Student: How does an antibody grip a surface where acids and lysines crowd around a few greasy side chains? That is the problem on this proteinase inhibitor I42 chagasin domain-containing protein.

Target: MSFYNDPEIPIKVILGQTFTISLESIPSTGYTWEANYDSTVIELLKPQRFVPNTSAVGGSGLELFDFQTKQHGKTQIKMKMQREWEETPKEVKIFEVHIE

Starting antibody Fv: VH: QVQLQQSDAELVKPGASVKISCKASGYTLTDYYMHWAKQKPEQGLEWIGYIVPEFNLTKYNEKFKGKATLTADKSSSTAYMQLNSLTSEDSAVYFCKRENGNHWGQGTTLTVSS VL: DIQMTQSPASLSVSVGETVTITCRASENIDNRLAWYQQKQGKSPQLLVYAASTLADGVPSRFSGSGSGTQYSLKINSLQSEDFGSYYCQHTRKDPRTFGGGTRLEIK

Backbone model:
């Protein structure tokens, strides 16, 4: 399983392969990541997971998004950091996915 | 094929403003950040900031806040950088660069002279 | 802000020599480092991303290495087309600062 956290790095995978997007988060601030993707091309395998940073007080950690590929080609996963009640994201990370 | 075409070189007087364009083709403008960088002769590259065109979300290097304003127009597939209150320190080549990969504009030379 | 200290600032070498350019980050950048080549009058061109991955079409005589705060670009068997300027840039967080550059000149 490959972990990706840098949008400058294309996610290069083969059809049927799984991969994980890993992003820093402090959920106690109300900001969490949401994934937007083409569900005909890739699938989010389960709800995102949160792995606390055990050395940090205050609830920081990593949000993990596990995907599986469904079709050949190129697609994007747009990750938006926002509060539940807000329409405009605080941060956006756009991952390019190449499925061979 | 991804291409970033920047507007032509500008010769302007101090105190003026200029708006440099970066027209994107070969991809959808709203799918990627557009970065801007400044390069003075002999002084290397400085990162100015980026825009996320889908949301008009901008981030600036603190050095360029107030100097540069980044915008994008989805309908014309064009990103813009406006530079205000020009001085000779703003004379430089300015580049747009797409997030991900090797996609740079050709550069726009700005000369500010009295 | 993460400071990028690039060295050397300039270097005079002959075709066929091996060159190493270094960048030191002021804090860990988790291999989020790119190397660019710039010919005079042209835009920068990507050589290496993610510290060690060669960009498409880049000759294998180029290689990137390093981790944490210390990174290097190596050019084996220098060719005449390799003269120009080289820059590192981190993409760990904003601002995405460049190193000061290395001017590679023919001796």

Tutor: It has to satisfy the charges while covering the nonpolar patches, across both strands and loops. Our complexes are models, so every outcome is predicted rather than measured. H: and L: mark the heavy and light chains, each numbered sequentially, and target residues have no prefix. Each candidate is built on the incumbent, the best design so far, and its changes are kept only if it wins.

Student: Is binding preserved with L:A50R, L:T91N and L:R92N?

Tutor: No, predicted binding drops sharply. L:Ala50 in CDR-L2 rests against Ile9, while in CDR-L3, L:Thr91 grazes Asp6 and Glu8 and L:Arg92 grazes Glu24. The candidate has no reliable pose. Arginine may be too bulky beside Ile9, but I cannot separate the changes.

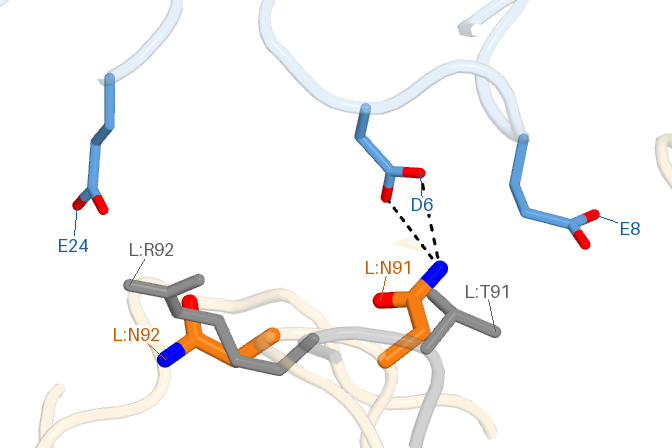
L:T91N and L:R92N near Asp6, Glu8 and Glu24, with old side chains gray, new ones orange and target residues blue. Throughout, dashed lines are the polar contacts of just the one model drawn; a bond that most other predictions lack is treated as absent in the text.

Student: Is H:Y32L with L:Y49W an improvement over the incumbent?

Tutor: No, it is a big step backward in the model, with no dependable placement. H:Tyr32 in CDR-H1 packs against Glu96 and hydrogen-bonds to it, which a leucine side chain cannot do. Framework L:Tyr49 covers Ile9 and Pro10, where tryptophan might fit poorly. Either change could be responsible.

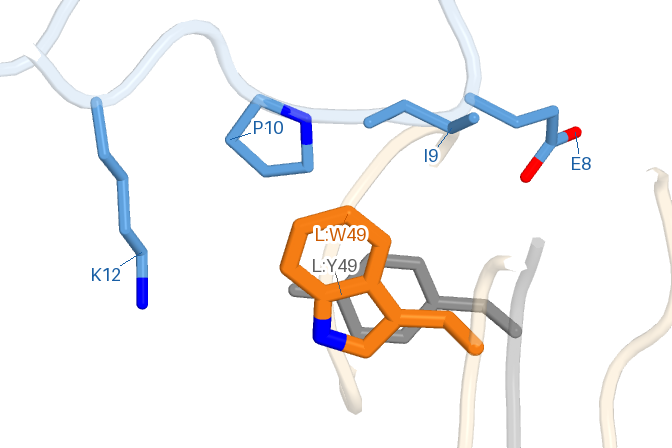
L:Y49W beside Glu8, Ile9, Pro10 and Lys12.

Student: Is binding enhanced by H:Y33W and L:R92K?

Tutor: No, it is expected to be much diminished. H:Tyr33 in CDR-H1 lies against Val92 and Ile94 and hydrogen-bonds to the Val92 backbone. Tryptophan adds bulk there, while lysine keeps the charge near Glu24. Crowding is plausible, but the pose is too uncertain to tell.

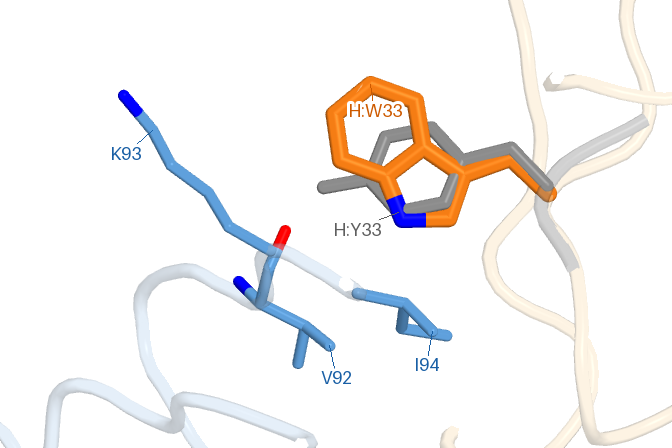
H:Y33W beside Val92, Lys93 and Ile94.

Student: Verdict on H:F55L?

Tutor: Strongly detrimental, by prediction. H:Phe55 in CDR-H2 lies against Lys80, Pro89 and Val92, and with leucine no convincing complex forms. As this is a lone change, I infer that the patch needs the ring's broad face, beyond mere greasiness.

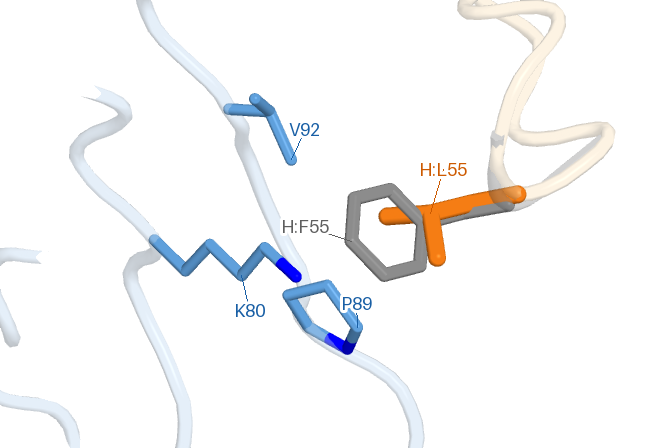
H:F55L among Lys80, Pro89 and Val92.

Student: Does binding survive H:Y32F, H:E99K and L:T91D?

Tutor: No, modelled binding is greatly reduced, and the pose is unresolved. H:Glu99 in CDR-H3 packs against Glu8 despite their like charges, so lysine looks sensible on paper. But phenylalanine removes the hydroxyl that bonds to Glu96, and aspartate puts a new acid near Asp6 and Glu8. Those costs could mask any benefit.

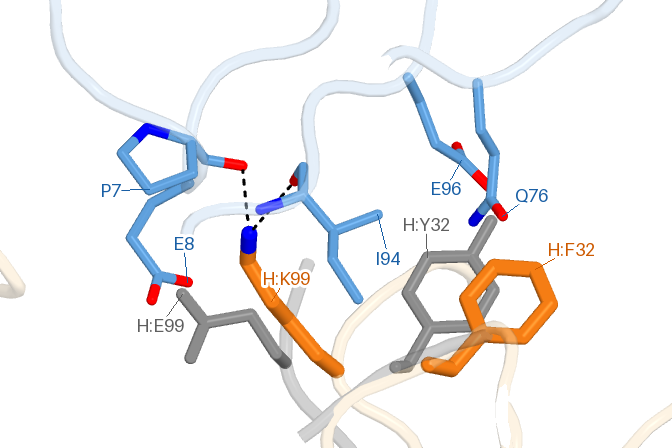
H:E99K and H:Y32F near Pro7, Glu8, Ile94 and Glu96.

Student: Do H:Y32H, L:D30N and L:R32Q improve on the incumbent?

Tutor: No, the prediction is on par. Histidine still packs against Glu96, without the hydrogen bond. In CDR-L1, position 30 makes no lasting contact either way. L:Gln32 keeps touching Asp6 and gives up arginine's hydrogen bonds to Asn5, but also removes a positive charge near Lys93. Elsewhere, H:Tyr33 gains a bond to the Lys93 backbone and L:Arg96 loses its salt bridge to Glu8. Gains and losses may cancel.

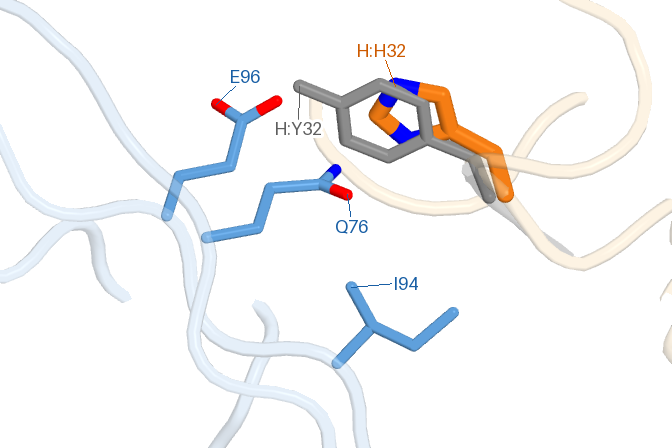
H:Y32H beside Gln76, Ile94 and Glu96.

Student: Do H:L57P and H:N100R enhance binding?

Tutor: No, computed binding is severely diminished, with no trustworthy pose. H:Leu57 in CDR-H2 packs against Glu91, and H:Asn100 in CDR-H3 hydrogen-bonds to the Pro7 backbone and, through its own backbone, to Glu8. Proline could distort its loop, or arginine could be hard to accommodate.

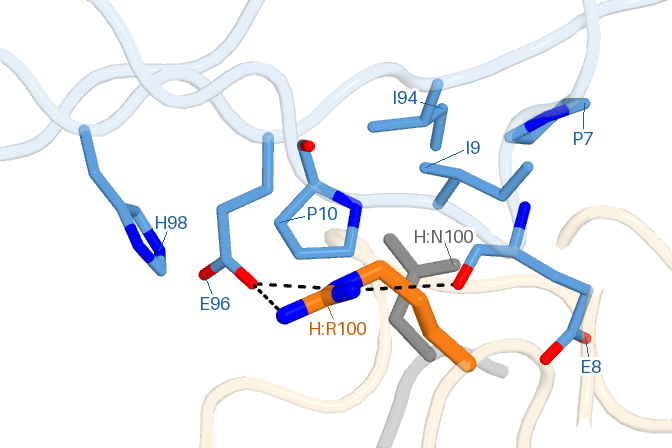
H:N100R near Pro7, Glu8, Pro10 and Glu96.

Student: Your verdict on H:Y33A, H:L57F and L:R32M?

Tutor: Beneficial in the model, so this becomes the incumbent. H:Ala33 gives up the tyrosine's contacts, while H:Phe57 extends from Glu91 onto Pro89, Lys90 and Val92. L:Met32 packs against Asn5 and Asp6 without arginine's hydrogen bonds or its charge near Lys93. H:Lys59 gains a salt bridge to Glu91, although H:Asp31 loses one to Lys78, H:Phe55 leaves Pro89 and L:Tyr49 leaves Pro10. This comparison credits no single change.

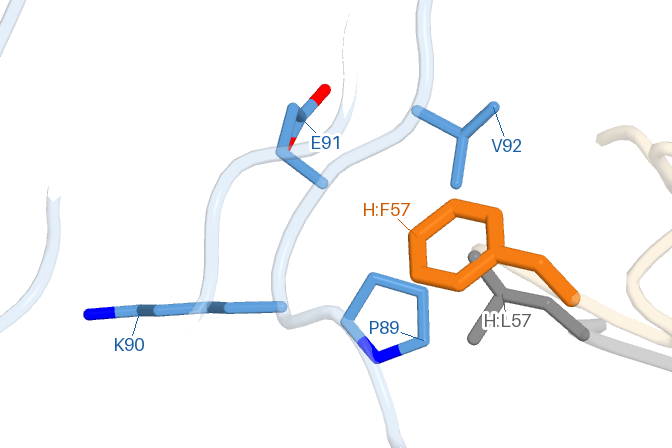
H:L57F beside Pro89, Lys90, Glu91 and Val92.

Student: Is binding preserved with L:R92F?

Tutor: No, it is predicted to fall steeply. In the new incumbent, L:Arg92 forms a salt bridge with Glu24, whereas phenylalanine finds no steady partner. That charge pair appears to matter.

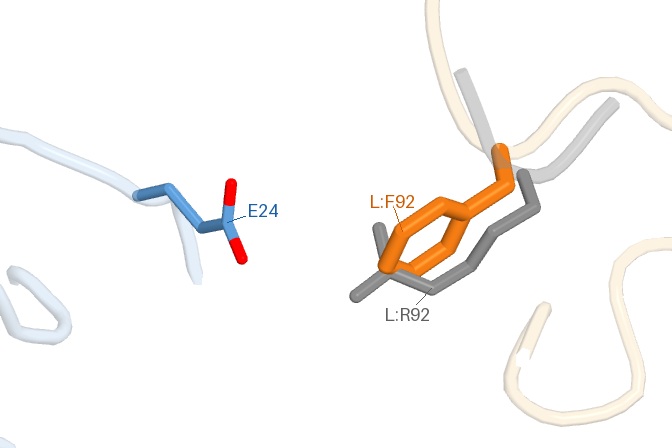
L:R92F near Glu24.

Student: Is H:D31N with H:Y32I an improvement?

Tutor: No, the model shows a major step backward and cannot place the antibody securely. H:Asp31 in CDR-H1 bonds to Gln76 through its backbone, which asparagine could also do. Isoleucine has neither ring nor hydroxyl to offer Glu96, so I suspect it more, though losing the acid near Lys78 could contribute.

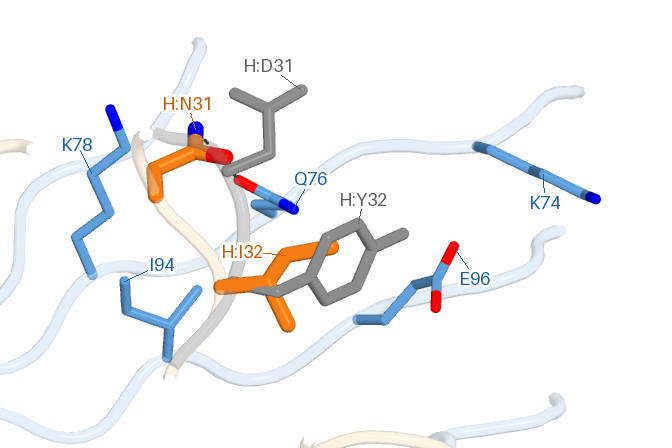
H:D31N and H:Y32I near Gln76, Lys78, Ile94 and Glu96.

Student: Does H:F57L enhance binding?

Tutor: Yes, predicted binding is enhanced, and this is the new incumbent. The restored leucine touches Lys90, Glu91 and Val92, while H:Phe55 regains Pro89. H:Lys59 trades its Glu91 salt bridge for a bond to the Lys90 backbone, and L:Tyr49 recovers Pro10. Perhaps the neighboring rings competed for Pro89. It also suggests that the earlier gain came from H:Y33A, L:R32M or both.

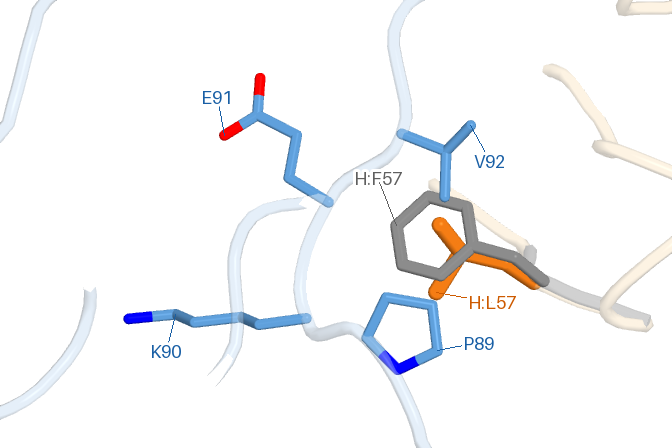
H:F57L beside Pro89, Lys90, Glu91 and Val92.

Student: Verdict on H:A33I and H:N100L?

Tutor: Computed to be beneficial, and both pass into the incumbent. H:Ile33 only brushes Val92 and Ile94. H:Leu100 loses the bond to Pro7 but keeps the backbone bond to Glu8, and now packs against Glu8, Pro10 and Glu96. Even glutamates have nonpolar stems to cover. That packing is the likelier source of the gain, though the changes come together.

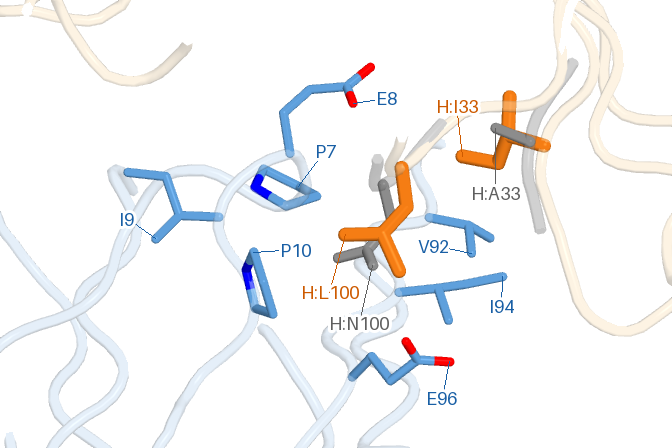
H:N100L and H:A33I near Glu8, Pro10, Val92, Ile94 and Glu96.

Student: Does binding hold up with L:T91S?

Tutor: Yes, it is essentially preserved in the prediction. L:Thr91 now hydrogen-bonds to Asp6, and serine does the same, so the methyl group seems dispensable. L:Arg96 gains a salt bridge to Glu8 without evident benefit, and threonine stays.

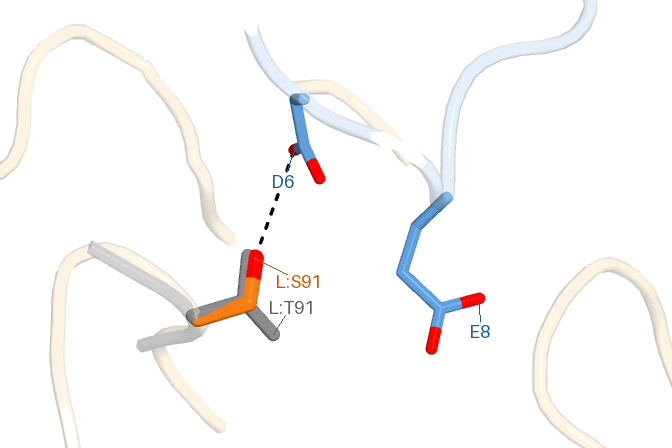
L:T91S beside Asp6 and Glu8.

Student: Do H:Y32L and H:E99Y beat the incumbent?

Tutor: No, they are a large predicted step backward. H:Tyr99 packs against Pro7, Glu8 and Ile94 and bonds to the Ile94 backbone. But H:Leu32 abandons Glu96 and merely skims Gln76 and Ile94, while H:Lys59 loses its bond to Lys90. The lost grip on Glu96 may outweigh the new contacts, or the tyrosine may itself be unhelpful.

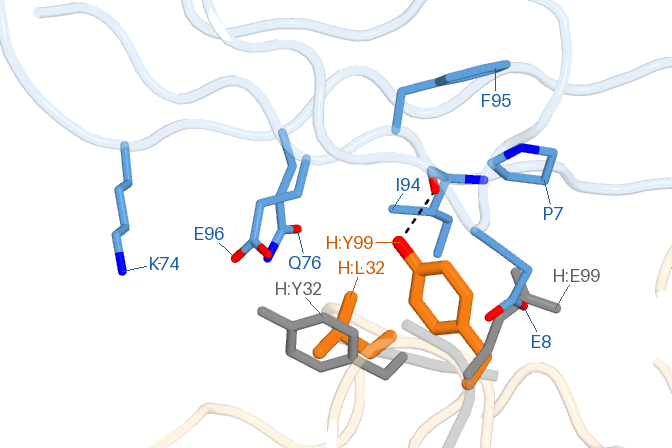
H:E99Y and H:Y32L near Pro7, Glu8, Gln76, Ile94 and Glu96.

Student: Is binding enhanced by H:Y32K?

Tutor: No, modelled binding is diminished. Lysine forms a salt bridge with Glu96 in place of tyrosine's hydrogen bond and packing. A flexible charge apparently cannot replace the ring's contact. That fits histidine being tolerated, though phenylalanine's poor showing alongside other changes leaves open whether a ring alone suffices.

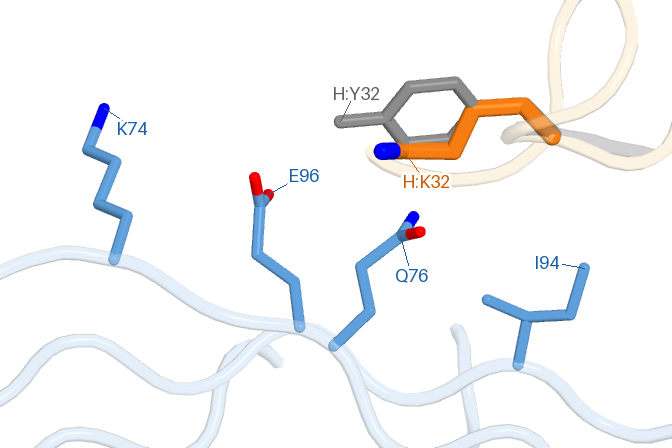
H:Y32K near Lys74, Gln76, Ile94 and Glu96.

Student: Verdict on H:D31E?

Tutor: Neutral, by prediction, so aspartate stays. Both residues bond to Gln76 through their backbone, which probably explains why a longer side chain matters little.

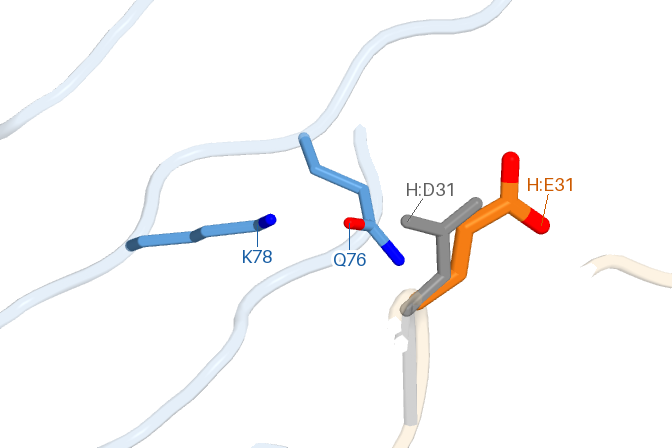
H:D31E near Gln76 and Lys78.

Student: Is binding preserved with H:K97Y?

Tutor: No, it is expected to be far weaker. H:Lys97 in CDR-H3 forms a salt bridge with Glu8, and tyrosine makes no stable contact. H:Leu100 also loses its bond to Glu8 and its packing against Glu96. The lysine seems both to pair with the acid and to help seat the loop.

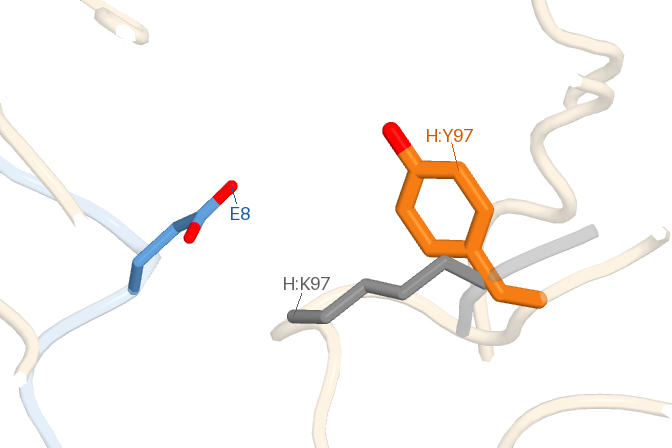
H:K97Y near Glu8.

Student: Are H:L57F, L:M32T and L:Y49R an improvement?

Tutor: No, the model puts them far behind. H:Phe57 again takes Pro89 as H:Phe55 loses it. L:Thr32 keeps Asp6 but loses Asn5. L:Arg49 keeps Pro10, loses Ile9 and brings a positive charge near Lys12. Each could cost something, and only leucine versus phenylalanine has a separate comparison.

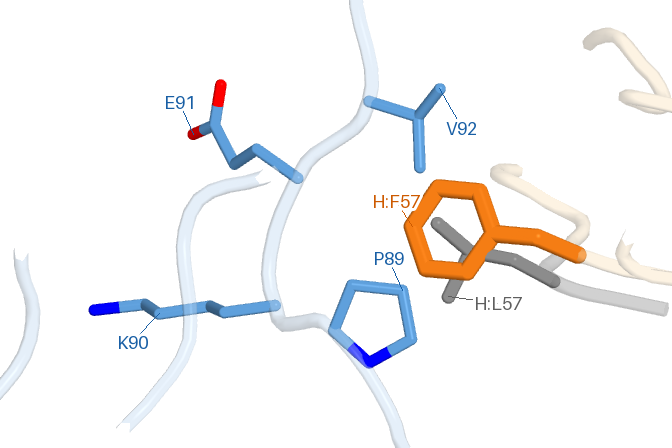
H:L57F against Pro89, Lys90, Glu91 and Val92.

Student: Which design comes out best overall?

Tutor: The incumbent carrying H:Y33I, H:N100L and L:R32M relative to the start. Its predicted binding is far better, and its interface is modelled with confidence.

Final design: VH: QVQLQQSDAELVKPGASVKISCKASGYTLTDYIMHWAKQKPEQGLEWIGYIVPEFNLTKYNEKFKGKATLTADKSSSTAYMQLNSLTSEDSAVYFCKRELGNHWGQGTTLTVSS VL: DIQMTQSPASLSVSVGETVTITCRASENIDNMLAWYQQKQGKSPQLLVYAASTLADGVPSRFSGSGSGTQYSLKINSLQSEDFGSYYCQHTRKDPRTFGGGTRLEIK

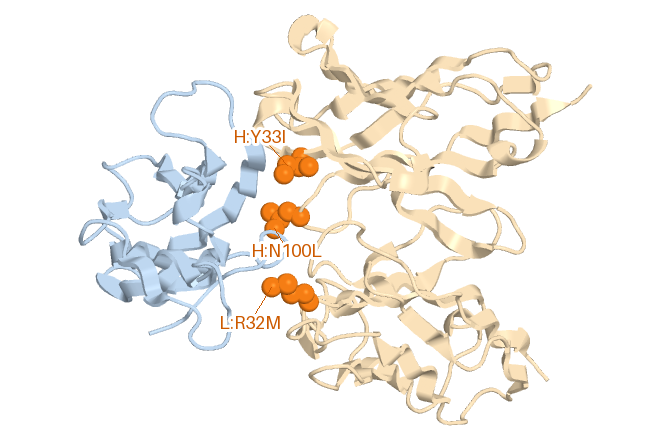
The whole final complex, with the target pale blue, the binder pale orange and side chains that differ from the start as orange spheres.

Student: So what does this target want from a binder?

Tutor: The predictions favor positive partners for particular acids: H:Lys97 for Glu8 and L:Arg92 for Glu24. At Glu96 they favor H:Tyr32, which offers both a ring and a hydrogen bond. Along Pro89 to Val92, they favor an aromatic H:Phe55 with the smaller H:Leu57 beside it.

The best model also has nonpolar side chains at H:33, H:100 and L:32, although none is assessed alone. H:Glu54 pairs with Lys78, and L:Tyr49 and L:Ala50 cover Ile9, with the tyrosine also reaching Pro10. There is some freedom at L:91, where either small hydroxyl residue serves, and at H:31, where either acid does.

The predictions argue against trading those positive partners for aromatics, replacing H:Phe55 with leucine, or putting a second ring at H:57. Lysine or aliphatic residues at H:32 and bulky or charged replacements near Ile9 also fare poorly, though most of that evidence comes from combined changes. An added contact, even a salt bridge, is worth judging by what it displaces.